Q: This site on CD209 antigen-like protein C, from Macrobrachium nipponense, mixes greasy, polar and charged groups. How can a 78-residue minibinder cover the greasy ones without stranding the others away from water?

Target: MAADHLVCEKGWFKLRSSCYFISKDTSTWEESRQKCIALNSDLVKITHDDEYNFLGNLAKGHHTYIGLSDLQEEGTYRWVADDTIHQIVESWWRKGEPNNHSSGEHCAHYRSPNDGLNDIACDSKFRYICEKPAHLAWNLASVPGEKTPTEK

Starting binder: IEAIIARLKILEGMVAILQKEVEKVDAEDRRRKKKGKKNKKKEKKNEKKRRMYRYMIRQIMRPKRVLLRLLAALEEAQ

The two are predicted to dock like this:
Amino acid sequence: MAADHLVCEKGWFKLRSSCYFISKDTSTWEESRQKCIALNSDLVKITHDDEYNFLGNLAKGHHTYIGLSDLQEEGTYRWVADDTIHQIVESWWRKGEPNNHSSGEHCAHYRSPNDGLNDIACDSKFRYICEKPAHLAWNLASVPGEKTPTEK
Amino acid sequence: IEAIIARLKILEGMVAILQKEVEKVDAEDRRRKKKGKKNKKKEKKNEKKRRMYRYMIRQIMRPKRVLLRLLAALEEAQ
């Protein structure tokens, strides 16, 4: 009921309770995060397989940053949006990744071709995906408990 | 479920207030640019204000995200 009234602003894609923006420009990981922050969002956190697949389709054909890095503690990948440690989901990552092969800063991205997540130096310039929570449809709040409002 | 929605509305109101503060700072900088007057001290002060307000917005977005996920889980358990 309430979830059916969640909306995203123009230019953002909706999945469940989240809104996603994919850039056309490229930036370093930190620049990408700042651009998301300027849009009242952060770099995307992936929590479900369907979210992973949905975002992979948005990123198709382009290397695309997500909100996962080991910048805070080398070798420990954290989601920047909520500072949680990433529990490895093997099916999301390119075979053998993340490997953290060299010391230093690593940031996660969808690869082109879209064969899974990869970790790379954070100063590479890629597209990026921002995520923010959807908001309640205030224009529908005046009729609580009503069935679906008319589209027209 | 109603308690979660009520909390979400409070958080959305707080974000809207902070977004208006950012807009005020942006409008001030546009006026200064239109006049062609440089003031590096004022520009740095305004950049600090923008950074502060956006940080506060991010702190509010975290619990909002948690509440939305909880709401979805409760609706799915129905």

A: It needs side chains that match the surface in shape and chemistry. No binder here has been made or assayed; all structures and binding effects are computed.

Q: How is the favourability of binding affected by changing the binder's glutamate 12 to tyrosine and arginine 62 to phenylalanine?

A: It is predicted to go down. Neither the start nor this candidate, with new aromatic rings on both helices, docks convincingly, so contacts cannot explain the decline. The start stays.

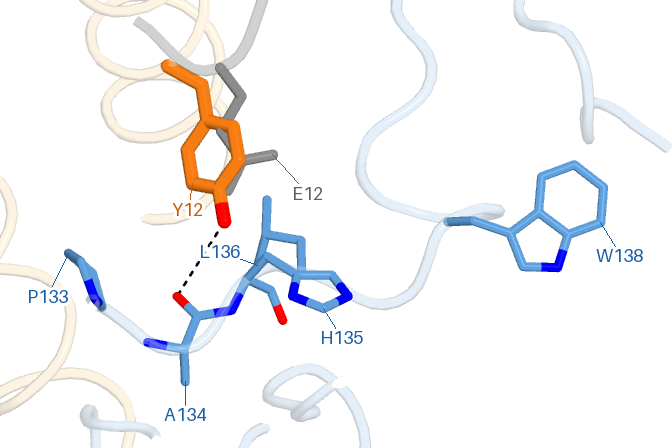
Glutamate 12 to tyrosine near target His135 and Leu136, with the old side chain gray, the new orange and target residues blue. Here and below, any dashes link polar atoms that lie close in one sampled model; only those that persist from model to model count as bonds in the text.

Q: Does binding survive arginine 54 to histidine with alanine 72 to valine?

A: Yes, and it is predicted to improve greatly. A credible binding arrangement emerges. On the second helix, His54 lies against target Ile37 and Ala38 and hydrogen-bonds to the Ile37 backbone, while Val72 grazes target Ala3, Leu6 and Ser17. Either change could be responsible, and both are kept.

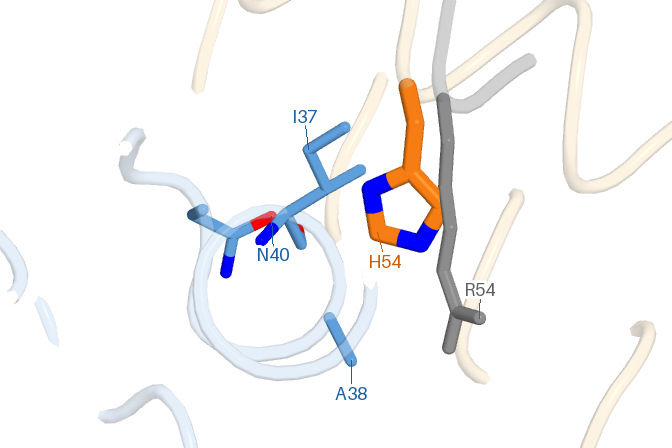
Arginine 54 to histidine beside target Ile37, Ala38 and Asn40.

Q: Should I expect arginine 65 to leucine with glutamate 75 to aspartate to boost binding?

A: No, expect a decline. Leu65 rests on target Ser17 and Pro133 but gives up arginine's salt bridge to target Glu131, a plausible cost. Asp75 retains the hydrogen bonds to the backbone of target Ala2 and Ala3.

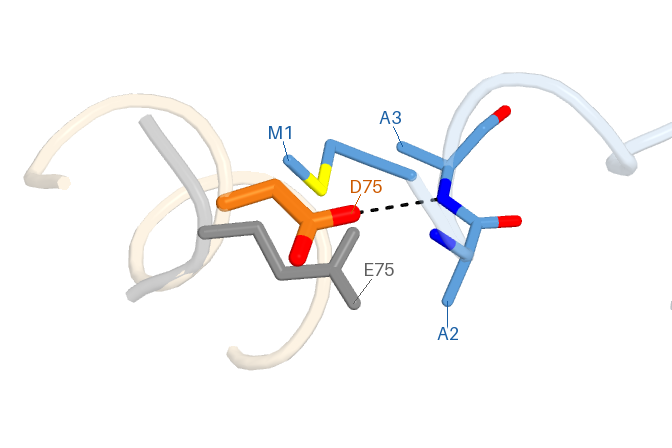
Glutamate 75 to aspartate beside target Met1, Ala2 and Ala3.

Q: Would leucine 68 to glutamine with valine 72 to tyrosine be a step backward?

A: Yes, predicted binding worsens sharply, and no reliable placement remains. Leu68 had covered target Leu6, Pro133 and Ala134. A polar amide may suit that greasy patch poorly, or tyrosine may be too bulky at 72.

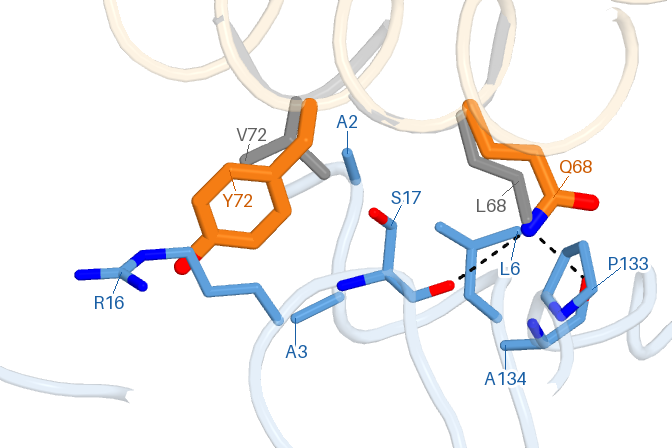
Leucine 68 to glutamine and valine 72 to tyrosine near target Leu6, Ser17 and Pro133.

Q: Is glutamate 12 to asparagine with leucine 68 to alanine deleterious to binding?

A: No, it is predicted to be advantageous. Asn12 lies against target His135 instead of hydrogen-bonding to it, and keeps the bond to the target's Leu136 backbone. Ala68 only brushes target Leu6 and Ser17. Smaller residues may let the helices settle, since binder Ile5 now reaches target Leu136 and binder Glu76 pairs with target Arg16. Both changes carry forward.

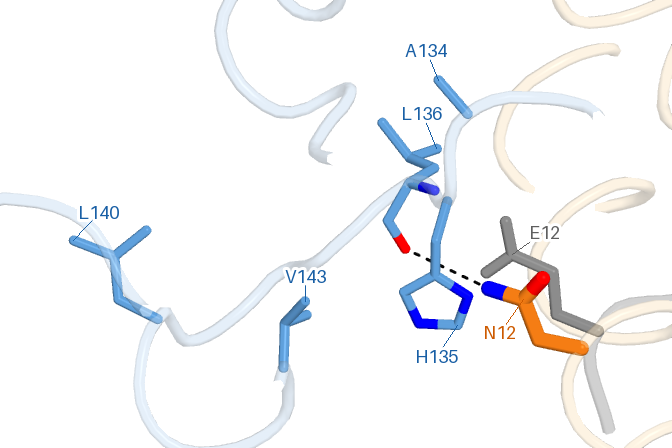
Glutamate 12 to asparagine beside target His135 and Leu136.

Q: What do arginine 62 to tyrosine and arginine 69 to glutamate do to the favourability of binding?

A: It drops steeply in the prediction, and the docking becomes uncertain. Arg62 had hydrogen-bonded to the target's Ala81 backbone and formed a salt bridge with its Asp83, so it seems suited to that acidic loop. Arg69 only skimmed target Ser17, but reversing its charge may also hurt.

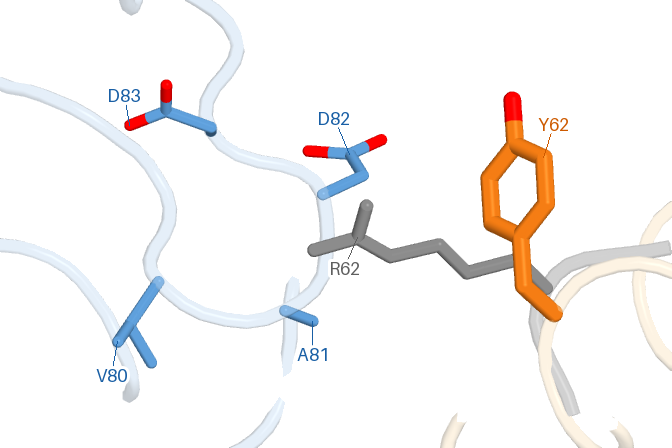
Arginine 62 to tyrosine near target Ala81, Asp82 and Asp83.

Q: Does binding come through glutamine 19 to glutamate intact?

A: Yes, intact and about level in the model. Glu19 still touches target Asn40 and adds a hydrogen bond, perhaps offset by the cost of taking a charge from water. Gln19 stays.

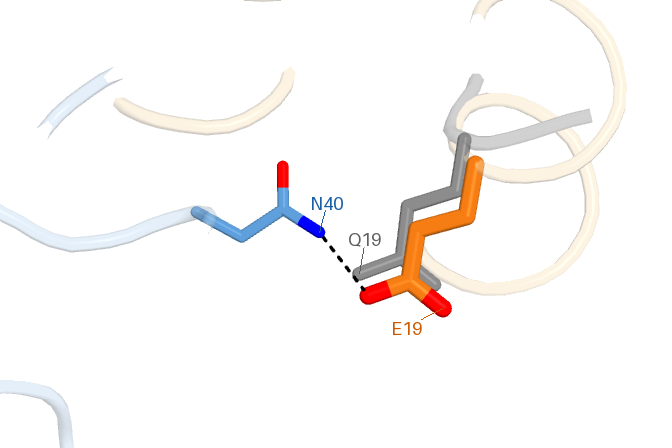
Glutamine 19 to glutamate beside target Asn40.

Q: Should I expect a boost from valine 15 to glutamine?

A: Yes, a boost is predicted. Neither residue holds a lasting target contact, yet binder Met61 gains contact with target Ser41, and binder Ala68 with target Leu6. The effect looks indirect, possibly because glutamine favours a helix more than valine does. This becomes the best design so far.

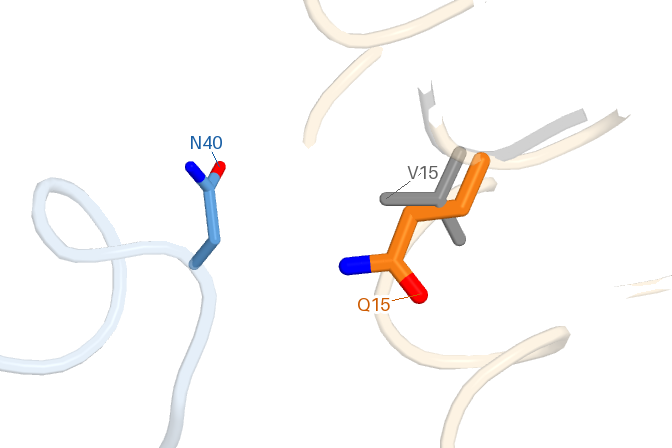
Valine 15 to glutamine near target Asn40.

Q: Would glutamine 19 to glutamate with arginine 69 to aspartate set the binder back?

A: Yes, modelled binding worsens greatly. Glu19 stays against target Asn40, and Asp69 hydrogen-bonds to target Ser17, which arginine merely grazed, but binder Met61 leaves Asn40. Since Glu19 alone was neutral earlier, suspicion falls on Asp69, a poor helix former that reverses the charge.

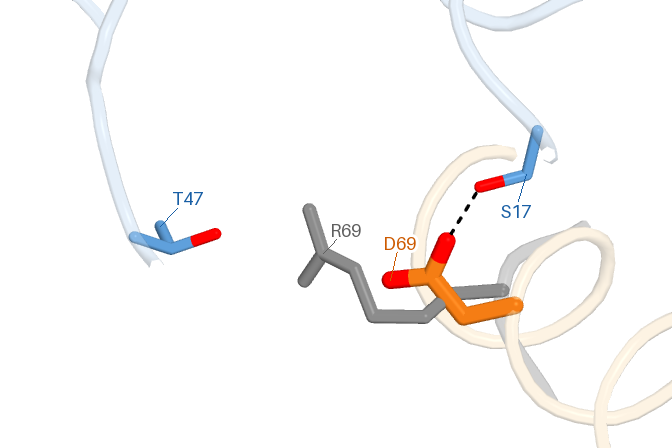
Arginine 69 to aspartate near target Ser17 and Thr47.

Q: Is leucine 71 to methionine with valine 72 to asparagine harmful to binding?

A: Yes, severely so in the prediction. Met71 shifts from target Ala2 and Ala3 to His5 and Leu6, and Asn72 keeps target Arg16 but loses Ser17. The first helix also loses contacts through Ile5, Lys9 and Asn12, suggesting that the whole binder sits differently.

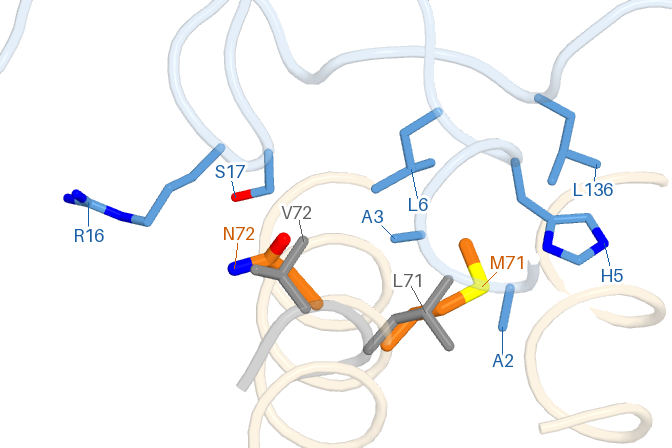
Leucine 71 to methionine and valine 72 to asparagine near target Ala3, Leu6 and Arg16.

Q: How does the favourability of binding respond to methionine 61 to glutamate with leucine 71 to methionine?

A: It is computed to fall a long way, leaving no dependable arrangement. Met61 had spread across target Asn40, Ser41 and Pro133, where burying a charge is probably costly. Met71 may share the blame.

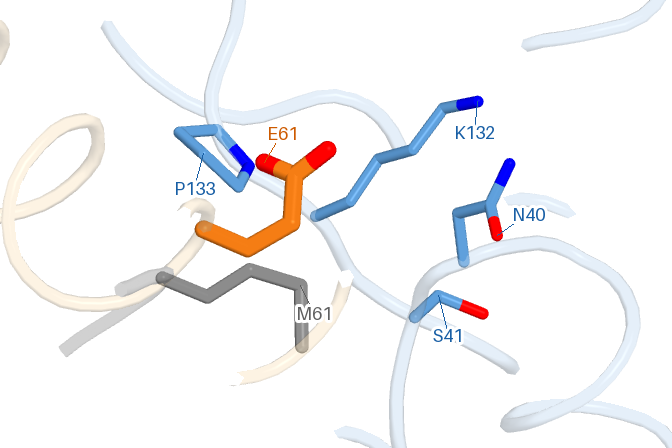
Methionine 61 to glutamate near target Asn40, Ser41 and Pro133.

Q: Does binding survive arginine 58 to glutamate with glutamate 75 to histidine?

A: No, it is predicted to weaken drastically, with no clear docking. Arg58 had leaned on target Ile37 near the like-charged Arg33, so glutamate might seem attractive. Any such benefit is outweighed, perhaps by losing Glu75's hydrogen bonds to the backbone of target Ala2 and Ala3.

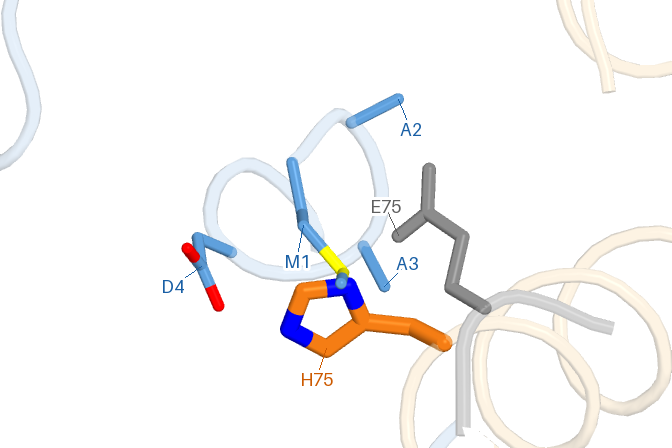
Glutamate 75 to histidine, overlaid on the earlier design's pose, near target Met1 to Asp4.

Q: Should I expect arginine 62 to serine with arginine 65 to methionine to strengthen binding?

A: No, expect a decline. Ser62 falls short of target Ala81 and Asp82. Met65 lies along target Glu131, Lys132 and Pro133 but cannot form the salt bridge. As with leucine, nonpolar contact seems a poor substitute, though either change could matter.

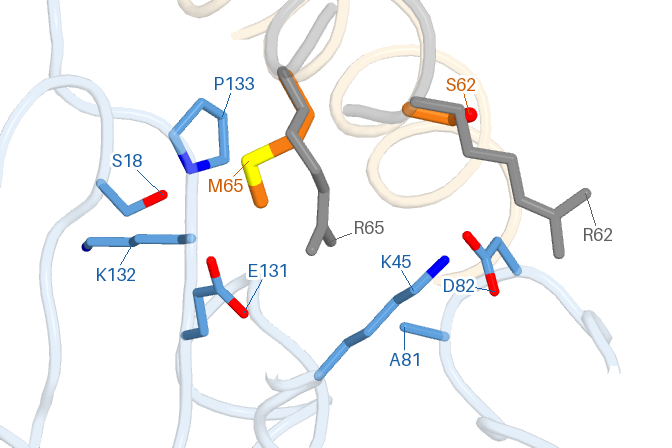
Arginine 65 to methionine and arginine 62 to serine near target Glu131, Ala81 and Asp82.

Q: Would arginine 62 to serine with glutamate 75 to alanine be a step backward?

A: Yes, a large one in the model. Ser62 again loses its target loop, and Ala75 only brushes target Met1 and Ala3, without hydrogen bonds. New bonds from binder Asn12 and Gln19 to target His135 and Asn40 apparently cannot compensate.

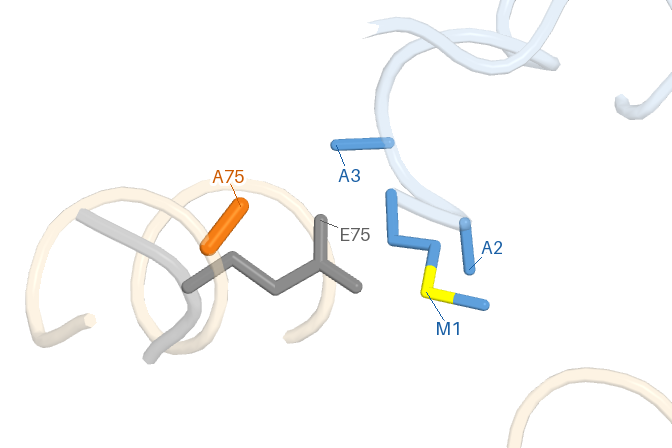
Glutamate 75 to alanine beside target Met1, Ala2 and Ala3.

Q: Is glutamate 75 to aspartate deleterious on its own?

A: No, it is predicted to be neutral. The shorter acid still bonds to the target's Ala3 backbone, though it loses Ala2 and approaches the negative Asp4. This suggests that Leu65 caused the earlier paired decline. Glu75 stays.

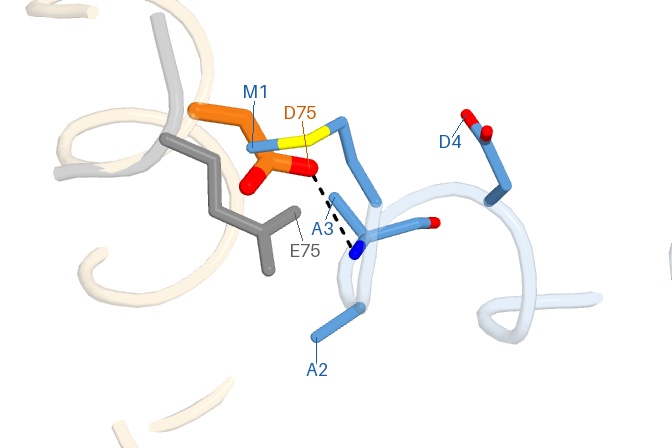
Glutamate 75 to aspartate beside target Met1 to Asp4.

Q: How is the favourability of binding affected by leucine 8 to alanine?

A: The predicted favourability goes down. Ala8 still touches target Leu136, but offers less greasy surface. Contacts shift elsewhere too, with binder Ile5 leaving target Ala2 and binder Arg62 losing its bond to target Ala81, so leucine may help position both helices.

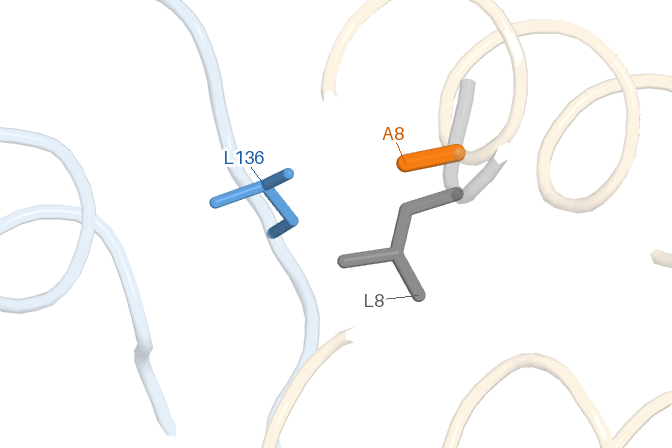
Leucine 8 to alanine beside target Leu136.

Q: Does binding withstand leucine 71 to phenylalanine with glutamine 78 to glutamate?

A: No, modelled binding weakens greatly. Phe71 keeps target Ala2 but trades Ala3 for Leu6, and binder Glu75 loses its bond to Ala3. Position 78 has no persistent contact either way, so crowding by the ring is the likelier, though unproven, cause.

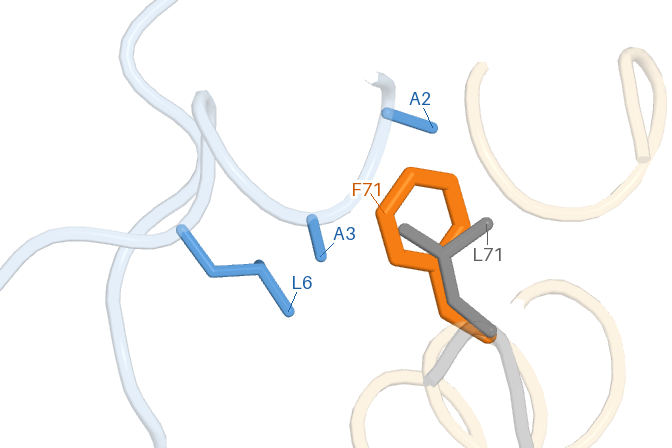
Leucine 71 to phenylalanine near target Ala2, Ala3 and Leu6.

Q: Should I expect lysine 9 to tyrosine to boost binding?

A: No, expect essentially no change. Tyr9 keeps lysine's contact with target Trp138, hydrogen-bonds to it and reaches Leu136, but binder Val72 loses target Arg16. Gains and losses may cancel, and Lys9 stays.

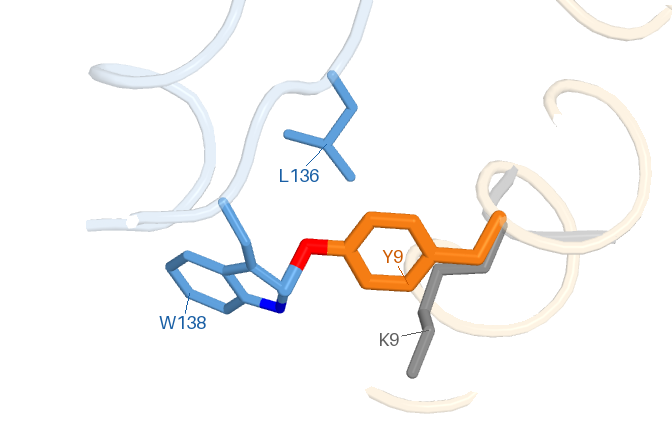
Lysine 9 to tyrosine beside target Leu136 and Trp138.

Q: Which design comes out best overall?

A: The one carrying Asn12, Gln15, His54, Ala68 and Val72. It has a confidently modelled interface and is predicted to bind far better than the start.

Its sequence: IEAIIARLKILNGMQAILQKEVEKVDAEDRRRKKKGKKNKKKEKKNEKKRRMYHYMIRQIMRPKRVLARLLVALEEAQ

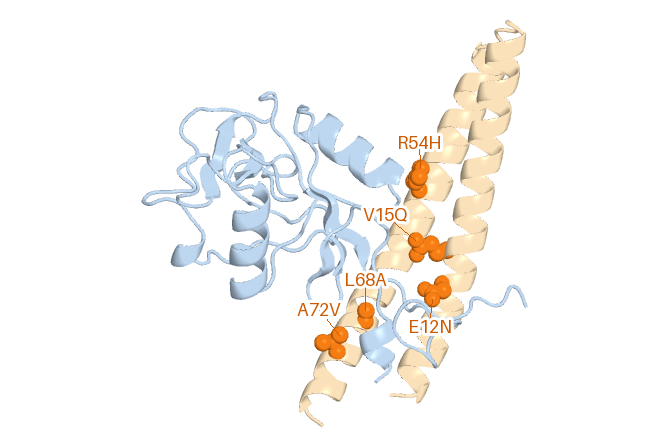
The final complex, with the target pale blue, the binder pale orange and side chains that differ from the start as orange spheres.

Q: What does this target want from a binder?

A: On the first helix, the predictions favour greasy Ile5 and Leu8 against target Leu136, Asn12 bonding to that residue's backbone, and glutamine over valine at 15. Positions 9 and 19 allow some variation.

On the second helix, they favour His54 at target Ile37, uncharged Met61 over target Pro133, Arg62 at the target's acidic loop and Arg65 paired with target Glu131. Compact nonpolar Ala68, Leu71 and Val72 fit near the target's N-terminus, where an acid at 75 accepts backbone hydrogen bonds.

They discourage shrinking Leu8, replacing Arg62 or Arg65, placing acids at 58, 61 or 69, and putting aromatic rings at 71 or 72. Apart from Leu8, those warnings rest on paired changes, so individual blame remains uncertain.